The most distinctive feature of this site was a glutamate near the end of a short helix, a negative charge standing where the helix gave way to a loop. Around it lay a lysine, a threonine, a second glutamate and, just beyond, two valines: charge, polarity and a little grease within a small area. The target was a pentapeptide repeat-containing protein from a marine metagenome, possibly one domain of a longer chain. Proteins of this family typically coil into a four-sided helix of stacked β-strands.

Target sequence: MGLFEISDLDKLEETGVCVKCDLSGANLSEANLTNAYLSSANLSNADLTNADLTGATLKLANLTGTNMRGVILTNAYLSSANLYRADLTSANLTSANLYKANLKVVNLTNANLSGANMTGSNLIRANLRGANLTSANLTNARLDNTNLTGTIFCGTKMPDESFNDSGC

The binder was a nanobody, a single antibody domain that usually meets its target through three loops, CDR1 to CDR3. Its residues are numbered sequentially along the chain.

Starting binder sequence: EVQLVESGGGLVQPGGSLRLSCAASGRPLSEFGNGWFRQAPGQEREFVALIYRDGVSTDYSDSAKGRFTISRDNAKNTVYLQMNSLKPEDTGVYFCAALNRPGPYEEYWGQGTQVTVSS

Predicted starting complex, target first:
């Protein structure tokens, strides 16, 4: 056993640090990734179903097509992350930082986005049906063709910087 | 339990060098991945450097690669960060960590040491 090879998945599993790793297609369902450092990691098409990413750093991560149903992203840092076509159904994104994130065609059905910073994010064609946007900040966000059926607005800062209190 | 005490921070001119030390007590650092992280005011804590349990495998952030070197002295139960060619953007509080993930998650942190690179 003279080899000193540590796979990217092994790096993540040993330390919680996998910066710029290739984790594409990885099975991370139900994983404990609290406080993980995953900046610029490639997580495209990974399975993060029901994983706990509370407080994780995912700045600039590639989350394209990732299955994130039921994921916990409370207080996570997702600035400039690419979530194109990700499935975030029933995710907990409470107080997450999604500054300038690419959320095009994302499924956020029934997600909890309360307190999230979504400033400058791209939500074109996203599905926010039943999502909770209480106290979320959507300043400069793009909402073209976004499904807002049943979305909860309370203290929500809208793209034009007005506040929407309709669901209080 | 693991207690981590950082030292070696201070004020330095751009282009200068500092060596941070993180002395551990309680358990050997070789049971953990050992890392350095930094935080500037108003920003999230960011990864700088990591040395794995084997004591030879290392990883660096893009900003640290080529300028910083992490090392561990098991006899002294101490991890070091040699920082060369310092820039004003390296300014922040530097935290030492001992990290062990498979099984119960273990995460121990020092109190931090300030590094200031004057511009």
């Amino acid at each position: 056993m003279g080899l000193f090879e540590i796979s990217d998945l092994d790096k993540l599993e040993e330390t919680g640090v996998c910066v710029k790793c290739d984790l594409s297609g990885a099975n991370l369902s139900e994983a404990n990734l609290t406080n993980a450092y995953l900046s610029s990691a490639n997580l495209s098409n990974a399975d993060l179903t029901n994983a706990d990413l509370t407080g994780a750093t995912l700045k600039l991560a590639n989350l394209t097509g990732t299955n994130m149903r039921g994921v916990i992203l409370t207080n996570a840092y997702l600035s400039s992350a690419n979530l194109y076509r990700a499935d975030l159904t029933s995710a907990n994104l409470t107080s997450a930082n999604l500054y300038k994130a690419n959320l095009k065609v994302v499924n956020l059905t029934n997600a909890n986005l309360s307190g999230a910073n979504m400033t400058g994010s791209n939500l074109i064609r996203a599905n926010l049906r039943g999502a909770n946007l209480t106290s979320a900040n959507l300043t400069n966000a793009r909402l073209d063709n976004t499904n807002l059926t049943g979305t909860i607005f309370c203290g929500t800062k809208m793209p034009d910087e007005s506040f929407n209190d309709s669901g209080c | 339990e693991v207690q981590l005490v950082e030292s070696g921070g201070g004020l330095v001119q751009p282009g200068g060098s500092l060596r941070l030390s993180c002395a551990a007590s309680g358990r050997p650092l070789s049971e953990f991945g050992n890392g350095w992280f930094r935080q500037a005011p108003g920003q999230e804590r960011e990864f700088v450097a990591l040395i794995y349990r084997d004591g030879v495998s290392t990883d660096y952030s893009d900003s640290a690669k080529g300028r910083f070197t992490i090392s561990r002295d098991n006899a002294k139960n101490t991890v070091y960060l040699q920082m060369n060619s310092l820039k004003p953007e390296d300014t922040g509080v530097y935290f030492c960590a001992a990290l062990n993930r498979p099984g119960p998650y273990e995460e121990y942190w020092g109190q931090g040491t300030q590094v200031t690179v004057s511009s």

The glutamate was the target's E14. In the modelled starting complex, the binder's R53, in CDR2, formed a salt bridge with it, and R101, in CDR3, packed against it while reaching the target's N32 and T34. Nearby, the binder's D59 paired with target K11 and its D62 with target K20, while the binder's L50 and F47 covered the target's V17. Both the structures and the binding outcomes described here were computed, and nothing was measured in the laboratory. Each round began from the parent sequence, the best-ranked design so far.

The first round introduced D59W/L99Q/N100H. The triple mutant was far less likely to bind, by the model, so the parent sequence stayed as it was. D59 sits in CDR2, where it had paired with target K11; L99, in CDR3, had packed on target T15, and neighboring N100 had only grazed E14. The model could not place the new side chains with confidence, so no new contacts can be read. Tryptophan carries no charge and could not have replaced the salt bridge to K11, which may be part of the loss, though the three replacements were not separated.

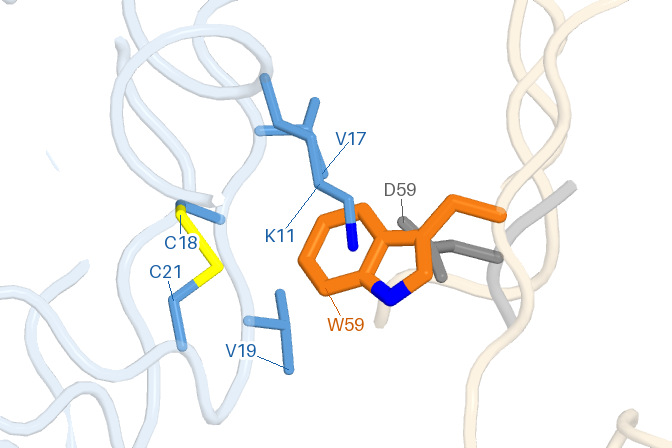
D59W on the binder, with the old side chain in gray, the new one in orange and target residues including K11, V17 and V19 in blue. In every panel, a dashed line is a polar contact in that particular model; only those that persist from model to model count as bonds in the text.

In the second round the replacements were L50F/R101Q. This pair ranked lower than the parent sequence, which was kept. At position 50, in CDR2, phenylalanine packed on target T15 and V17 just as leucine had. At position 101, in CDR3, more changed: arginine had packed on E14, T15, G16 and L33 and hydrogen-bonded to the backbone of N32 and T34, whereas glutamine kept only T15, G16 and the bond to T34's backbone. The shorter, uncharged side chain probably reached less of the target, but L50F may have contributed too.

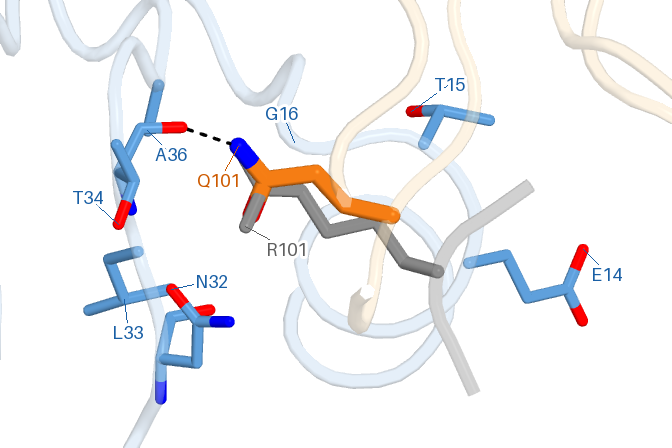
R101Q on the binder, near target residues E14, T15, N32 and T34.

The third round combined G33A/E106N. The double mutant ranked higher and became the new parent sequence. Position 33 lies in CDR1, where glycine had only brushed target T15; alanine packed against it. Position 106, in CDR3, had no lasting contact with the target before or after. The added methyl group offers a plausible reason for the gain, but E106N was never tested apart from it.

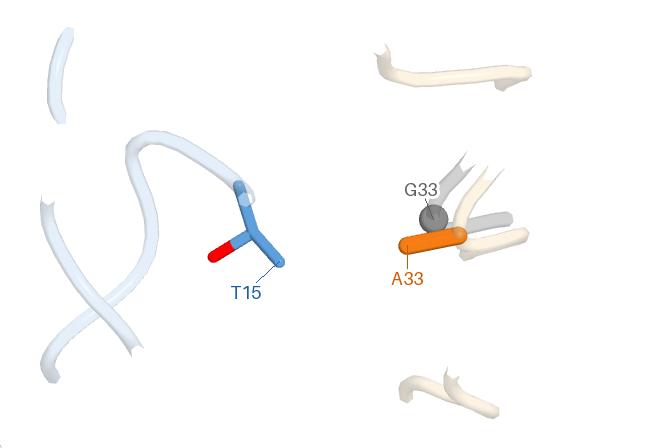
G33A on the binder, beside target T15.

Next came Y52R/G103S. The model predicted that this pair would stabilize the complex, and it was carried forward. Y52, in CDR2, had packed on the target's I6, K11 and T15. Arginine gave up I6 and T15, kept K11 and formed a salt bridge with E14, joining R53 beside the same glutamate. Opposite charges probably suited this spot better than an aromatic ring. G103S, in CDR3, touched nothing steadily in either form, so its share is unknown.

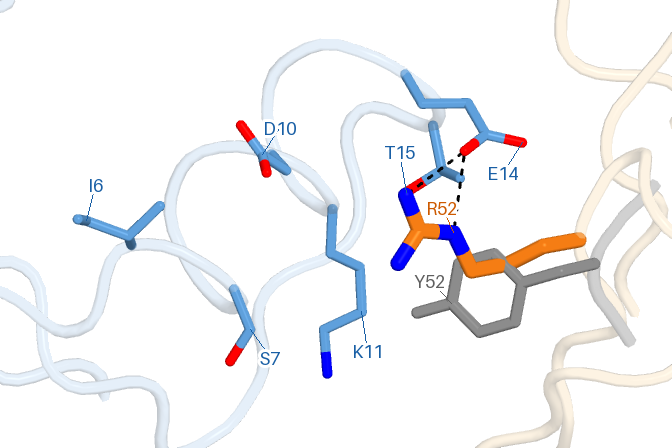
Y52R on the binder, with target residues I6, K11, E14 and T15.

The fifth round tried R52T/D59G, both in CDR2. The result was far inferior by the score, and the parent sequence was retained. The parent's R52 had been bridged to target E14 and its D59 to target K11. Threonine and glycine are both uncharged, so neither could restore its salt bridge, a likely cause of the drop. The model settled on no dependable placement for either residue, and which loss weighed more cannot be told.

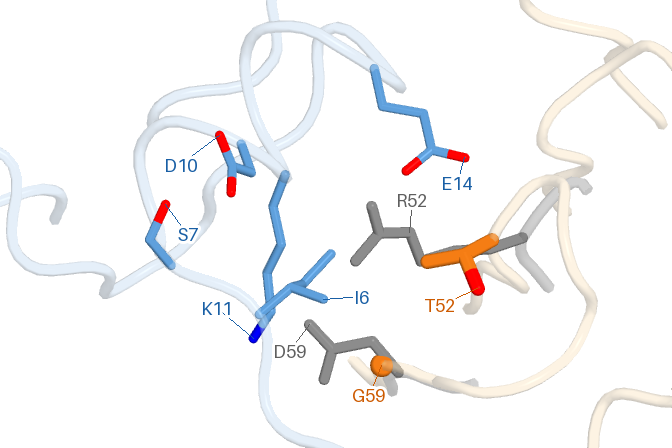
R52T and D59G on the binder, with target residues D10, K11 and E14.

L50M/R101L/P104S followed. By the model, the triple mutant was less likely to bind, and it was set aside. Methionine at 50 still packed on target K11 and T15 but lost V17. Leucine at 101 kept only G16, losing its packing on E14 and T15 and its hydrogen bonds to the backbone of N32 and T34. Serine at 104, in CDR3, gained a hydrogen bond to T34 where proline had made no steady contact. A nonpolar leucine cannot form arginine's hydrogen bonds, and the new one from serine apparently did not make up the difference.

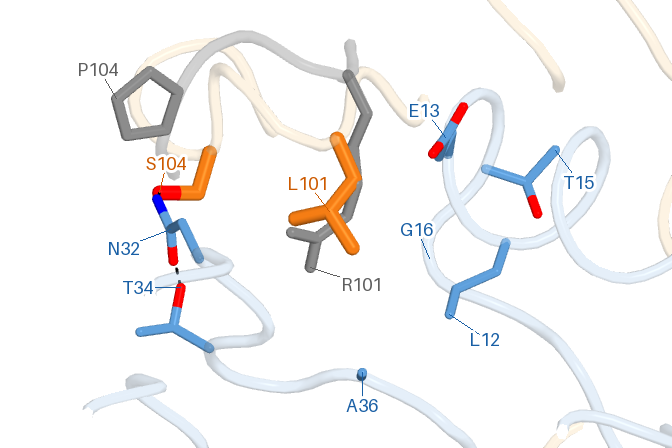
R101L and P104S on the binder, with target residues T15, G16, N32 and T34.

The seventh round joined A33H/R101K/P104T. These replacements were predicted to destabilize the complex severely, and the parent sequence stood. Histidine at 33 packed on both E14 and T15 of the target, and threonine at 104 reached N35. Lysine at 101, however, made only slight contact with E13 and E14, without the hydrogen bonds to N32 and T34. Elsewhere, the binder's L50 lost K11 and its R52 lost its packing on K11 and E14, although F47 gained Y37. Lysine preserves arginine's positive charge, so charge alone was probably not what position 101 supplied.

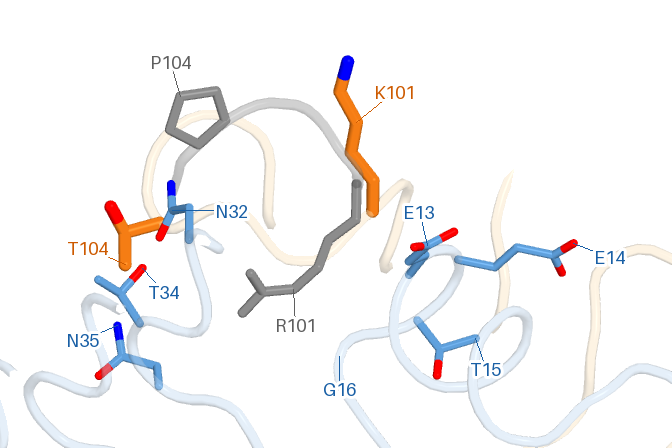
R101K and P104T on the binder, with target residues E13, E14, T34 and N35.

Three CDR3 positions changed together in L99W/R101Y/P104Q. The combination ranked lower, leaving the parent sequence in place. Tryptophan at 99 replaced leucine's light touches with firm packing on target T15 and a hydrogen bond to its backbone. Tyrosine at 101 still hydrogen-bonded to the target's backbone, at L33 and T34, but no longer packed on E14. Glutamine at 104 found no steady partner. Meanwhile the binder's A33 lost T15, and both L50 and R52 lost K11. Bulky aromatic side chains may have disturbed neighboring contacts, though the model does not show which replacement was responsible.

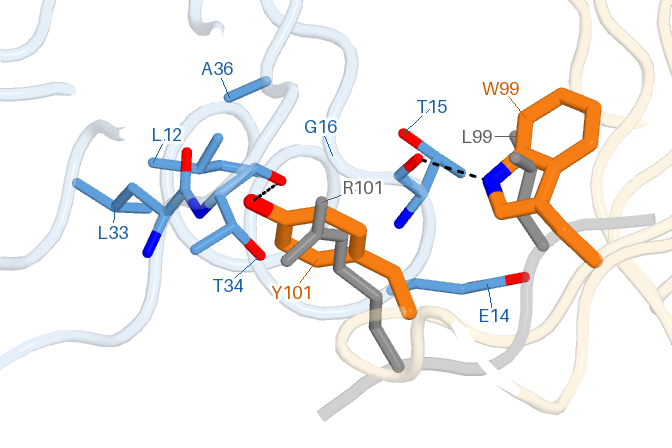
L99W and R101Y on the binder, with target residues E14, T15, L33 and T34.

The ninth round made V56D/P102S/E107T. This triple mutant was more likely to bind, by the model, and became the parent sequence. Position 56 is in CDR2; 102 and 107 are in CDR3. None of the new side chains held a steady contact with the target, and E107 had only skimmed T34 and N35 before it was replaced. The contacts therefore do not explain the improvement, nor can it be assigned to any one of the three.

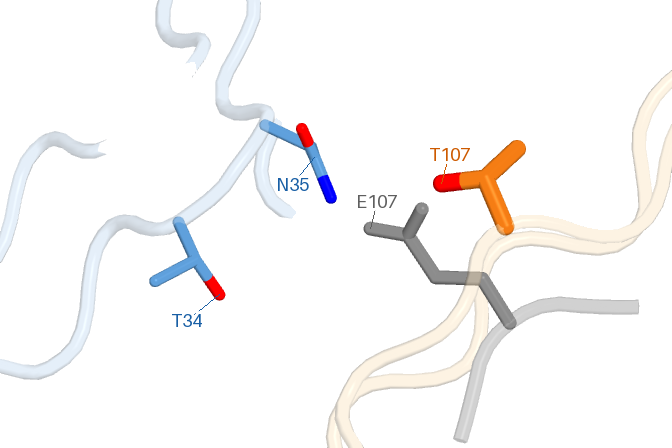
E107T on the binder, with target residues T34 and N35.

In CDR1, L29I/F32Y came next. The outcome was essentially unchanged, and the parent sequence was kept. Neither position touched the target steadily before or after. Both swaps were conservative in size, which fits the flat result. The modelled salt bridge between the binder's R53 and target E14 did disappear, yet the ranking hardly moved, a reminder that one listed contact need not decide an outcome.

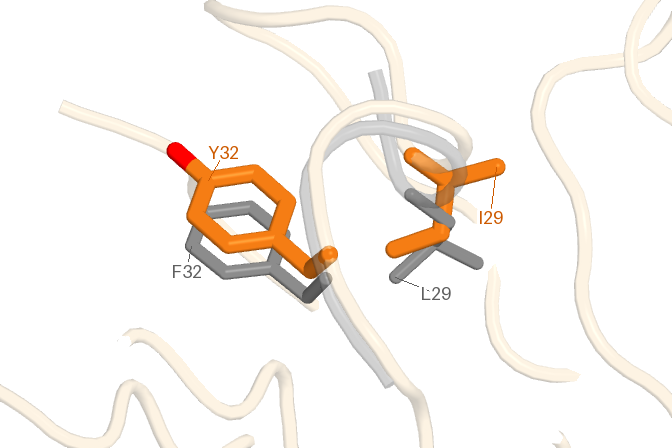
L29I and F32Y on the binder, with no target residue close enough to be drawn.

The eleventh round paired L50Q/R101K. It ranked far lower, so nothing was carried forward. Glutamine at 50 gained a hydrogen bond to target T15 and kept packing on T15 and V17, but lost K11. Lysine at 101 packed on E14 alone and made a backbone-to-backbone hydrogen bond there; arginine's links to N32 and T34 were gone. Glutamine is also more polar than leucine, a possible cost beside V17, but the two effects were not separated.

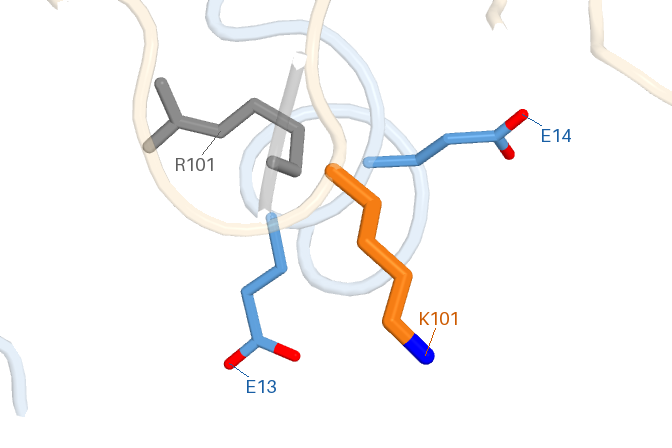
R101K on the binder, with the old binder laid onto the new pose and target residues E13 and E14 shown.

R52Y/S102G/Y105P was tried next. The model placed this triple mutant far below the parent sequence, which remained in use. Tyrosine at 52 returned to packing on target I6, K11 and T15, without the salt bridge to E14. Position 102 had no steady contact in either form, and proline at 105, in CDR3, still packed on N32 as tyrosine had. Losing the charge pair at 52 is a reasonable partial explanation.

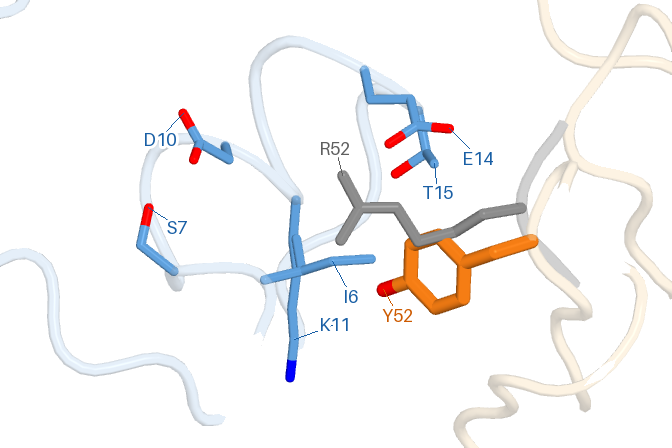
R52Y on the binder, with target residues I6, K11, E14 and T15.

The thirteenth round kept two of those changes, R52Y/Y105P, and left S102 alone. The pair was still inferior by the score, though by less, and the parent sequence held. The salt bridge to E14 was again missing, and this time P105 lost N32. Comparing the two rounds isolates S102G, which apparently made matters worse. No contact accounts for that, though glycine's extra flexibility in the loop is one possibility.

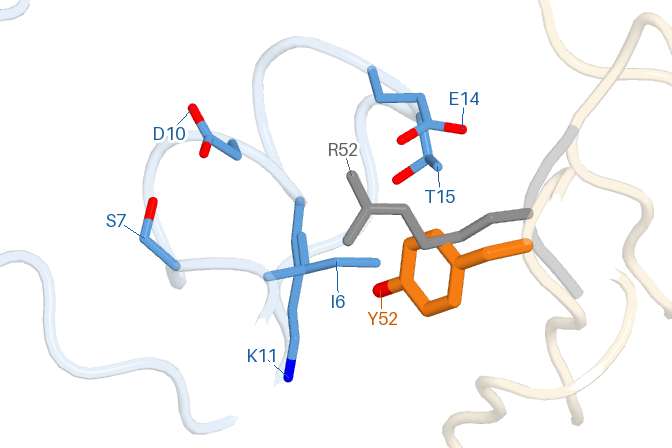
R52Y on the binder, with target residues K11, E14 and T15.

With Y105P again present, R52D/Y105P put aspartate at position 52. This version was far less likely to bind, by the model, and was not adopted. Neither new residue could be placed reliably. Since only the residue at 52 differed from the previous pair, the comparison indicates that aspartate was worse there than tyrosine. A negative side chain near the target's negative E14 would be expected to repel it.

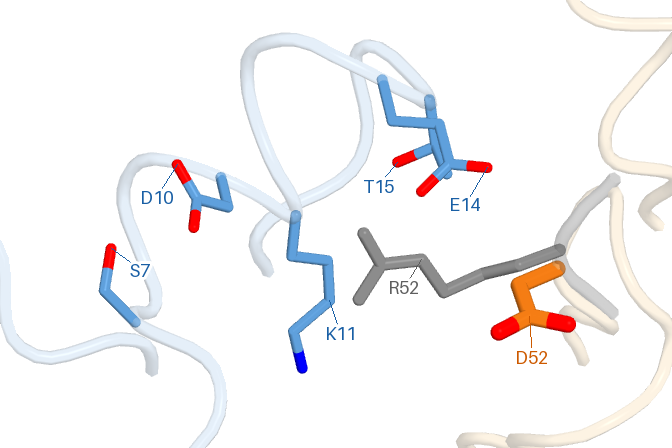
R52D on the binder, with target residues D10, K11 and E14.

R101I/Y105W changed two positions in CDR3. The pair was predicted to destabilize the complex, and the parent sequence was retained. Isoleucine at 101 packed only on target E14, losing T15, G16 and the hydrogen bonds to N32 and T34. Tryptophan at 105 kept N32 and added T34, while L50 lost V17. Isoleucine's lack of polar groups probably mattered, since the wider aromatic contact at 105 did not compensate.

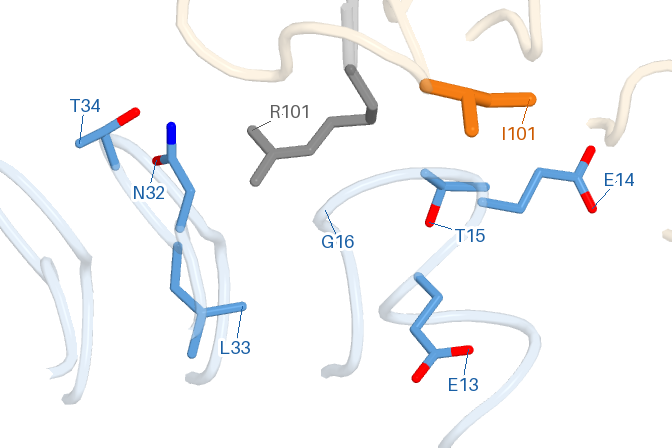
R101I on the binder, with target residues E14, T15, G16, N32 and T34.

L99I/R101I/Y105R repeated the isoleucine at 101 in other company. The triple mutant ranked far lower and was not carried forward. Isoleucine at 99 kept target T15 but lost V17, isoleucine at 101 again reached only E14, and arginine at 105 spread thin contacts over several residues, among them E13 and N32, without settling on any. The same polar contacts were missing at 101, but the extra harm cannot be divided between positions 99 and 105.

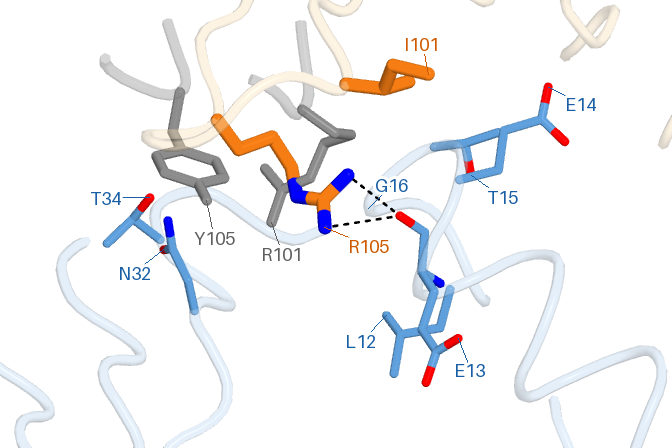
R101I and Y105R on the binder, with target residues E13, E14, T15, N32 and T34.

The best design overall was therefore the parent sequence set in the ninth round, carrying G33A, Y52R, V56D, P102S, G103S, E106N and E107T. By the model, it was far more likely to bind than the starting design, and its interface was predicted with confidence.

Final binder sequence: EVQLVESGGGLVQPGGSLRLSCAASGRPLSEFANGWFRQAPGQEREFVALIRRDGDSTDYSDSAKGRFTISRDNAKNTVYLQMNSLKPEDTGVYFCAALNRSSPYNTYWGQGTQVTVSS

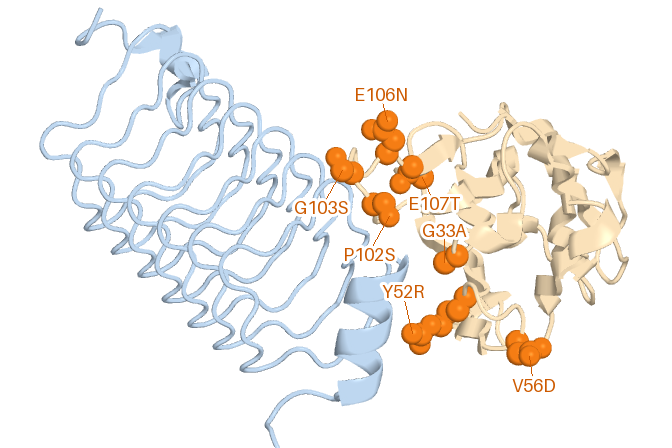
The whole final complex, with the target in pale blue, the binder in pale orange and the side chains that differ from the start as orange spheres.

Taken together, the predictions favored a binder that answers the target's charges and fits closely around T15. Near E14, they favored a positive side chain at position 52: arginine outranked tyrosine in company with other changes, and aspartate fared worse than tyrosine in a direct comparison. At 59, an aspartate facing K11 looked worth keeping, since both uncharged substitutes came with steep losses, though never alone.

Position 101 favored a long arginine that could pack around E14, T15 and G16 while hydrogen-bonding to the backbone of N32 and T34. Glutamine, leucine, lysine, tyrosine and isoleucine all appeared in lower-ranked designs, always alongside other changes. Against T15 and V17, leucine was favored at both 50 and 99, with the same reservation. Position 33 favored a small alanine; histidine appeared only in a much weaker combination. Tyrosine at 105, packed on N32, also outlasted its substitutes, none of them tested alone.

The binder's F37, F47, R53 and D62 were never varied, so their contacts suggest a role without proving one. The predictions advised against negative charge beside E14, against giving up arginine at 101 and against glycine at 102. They also favored several replacements away from the contact surface, for reasons the modelled contacts do not reveal.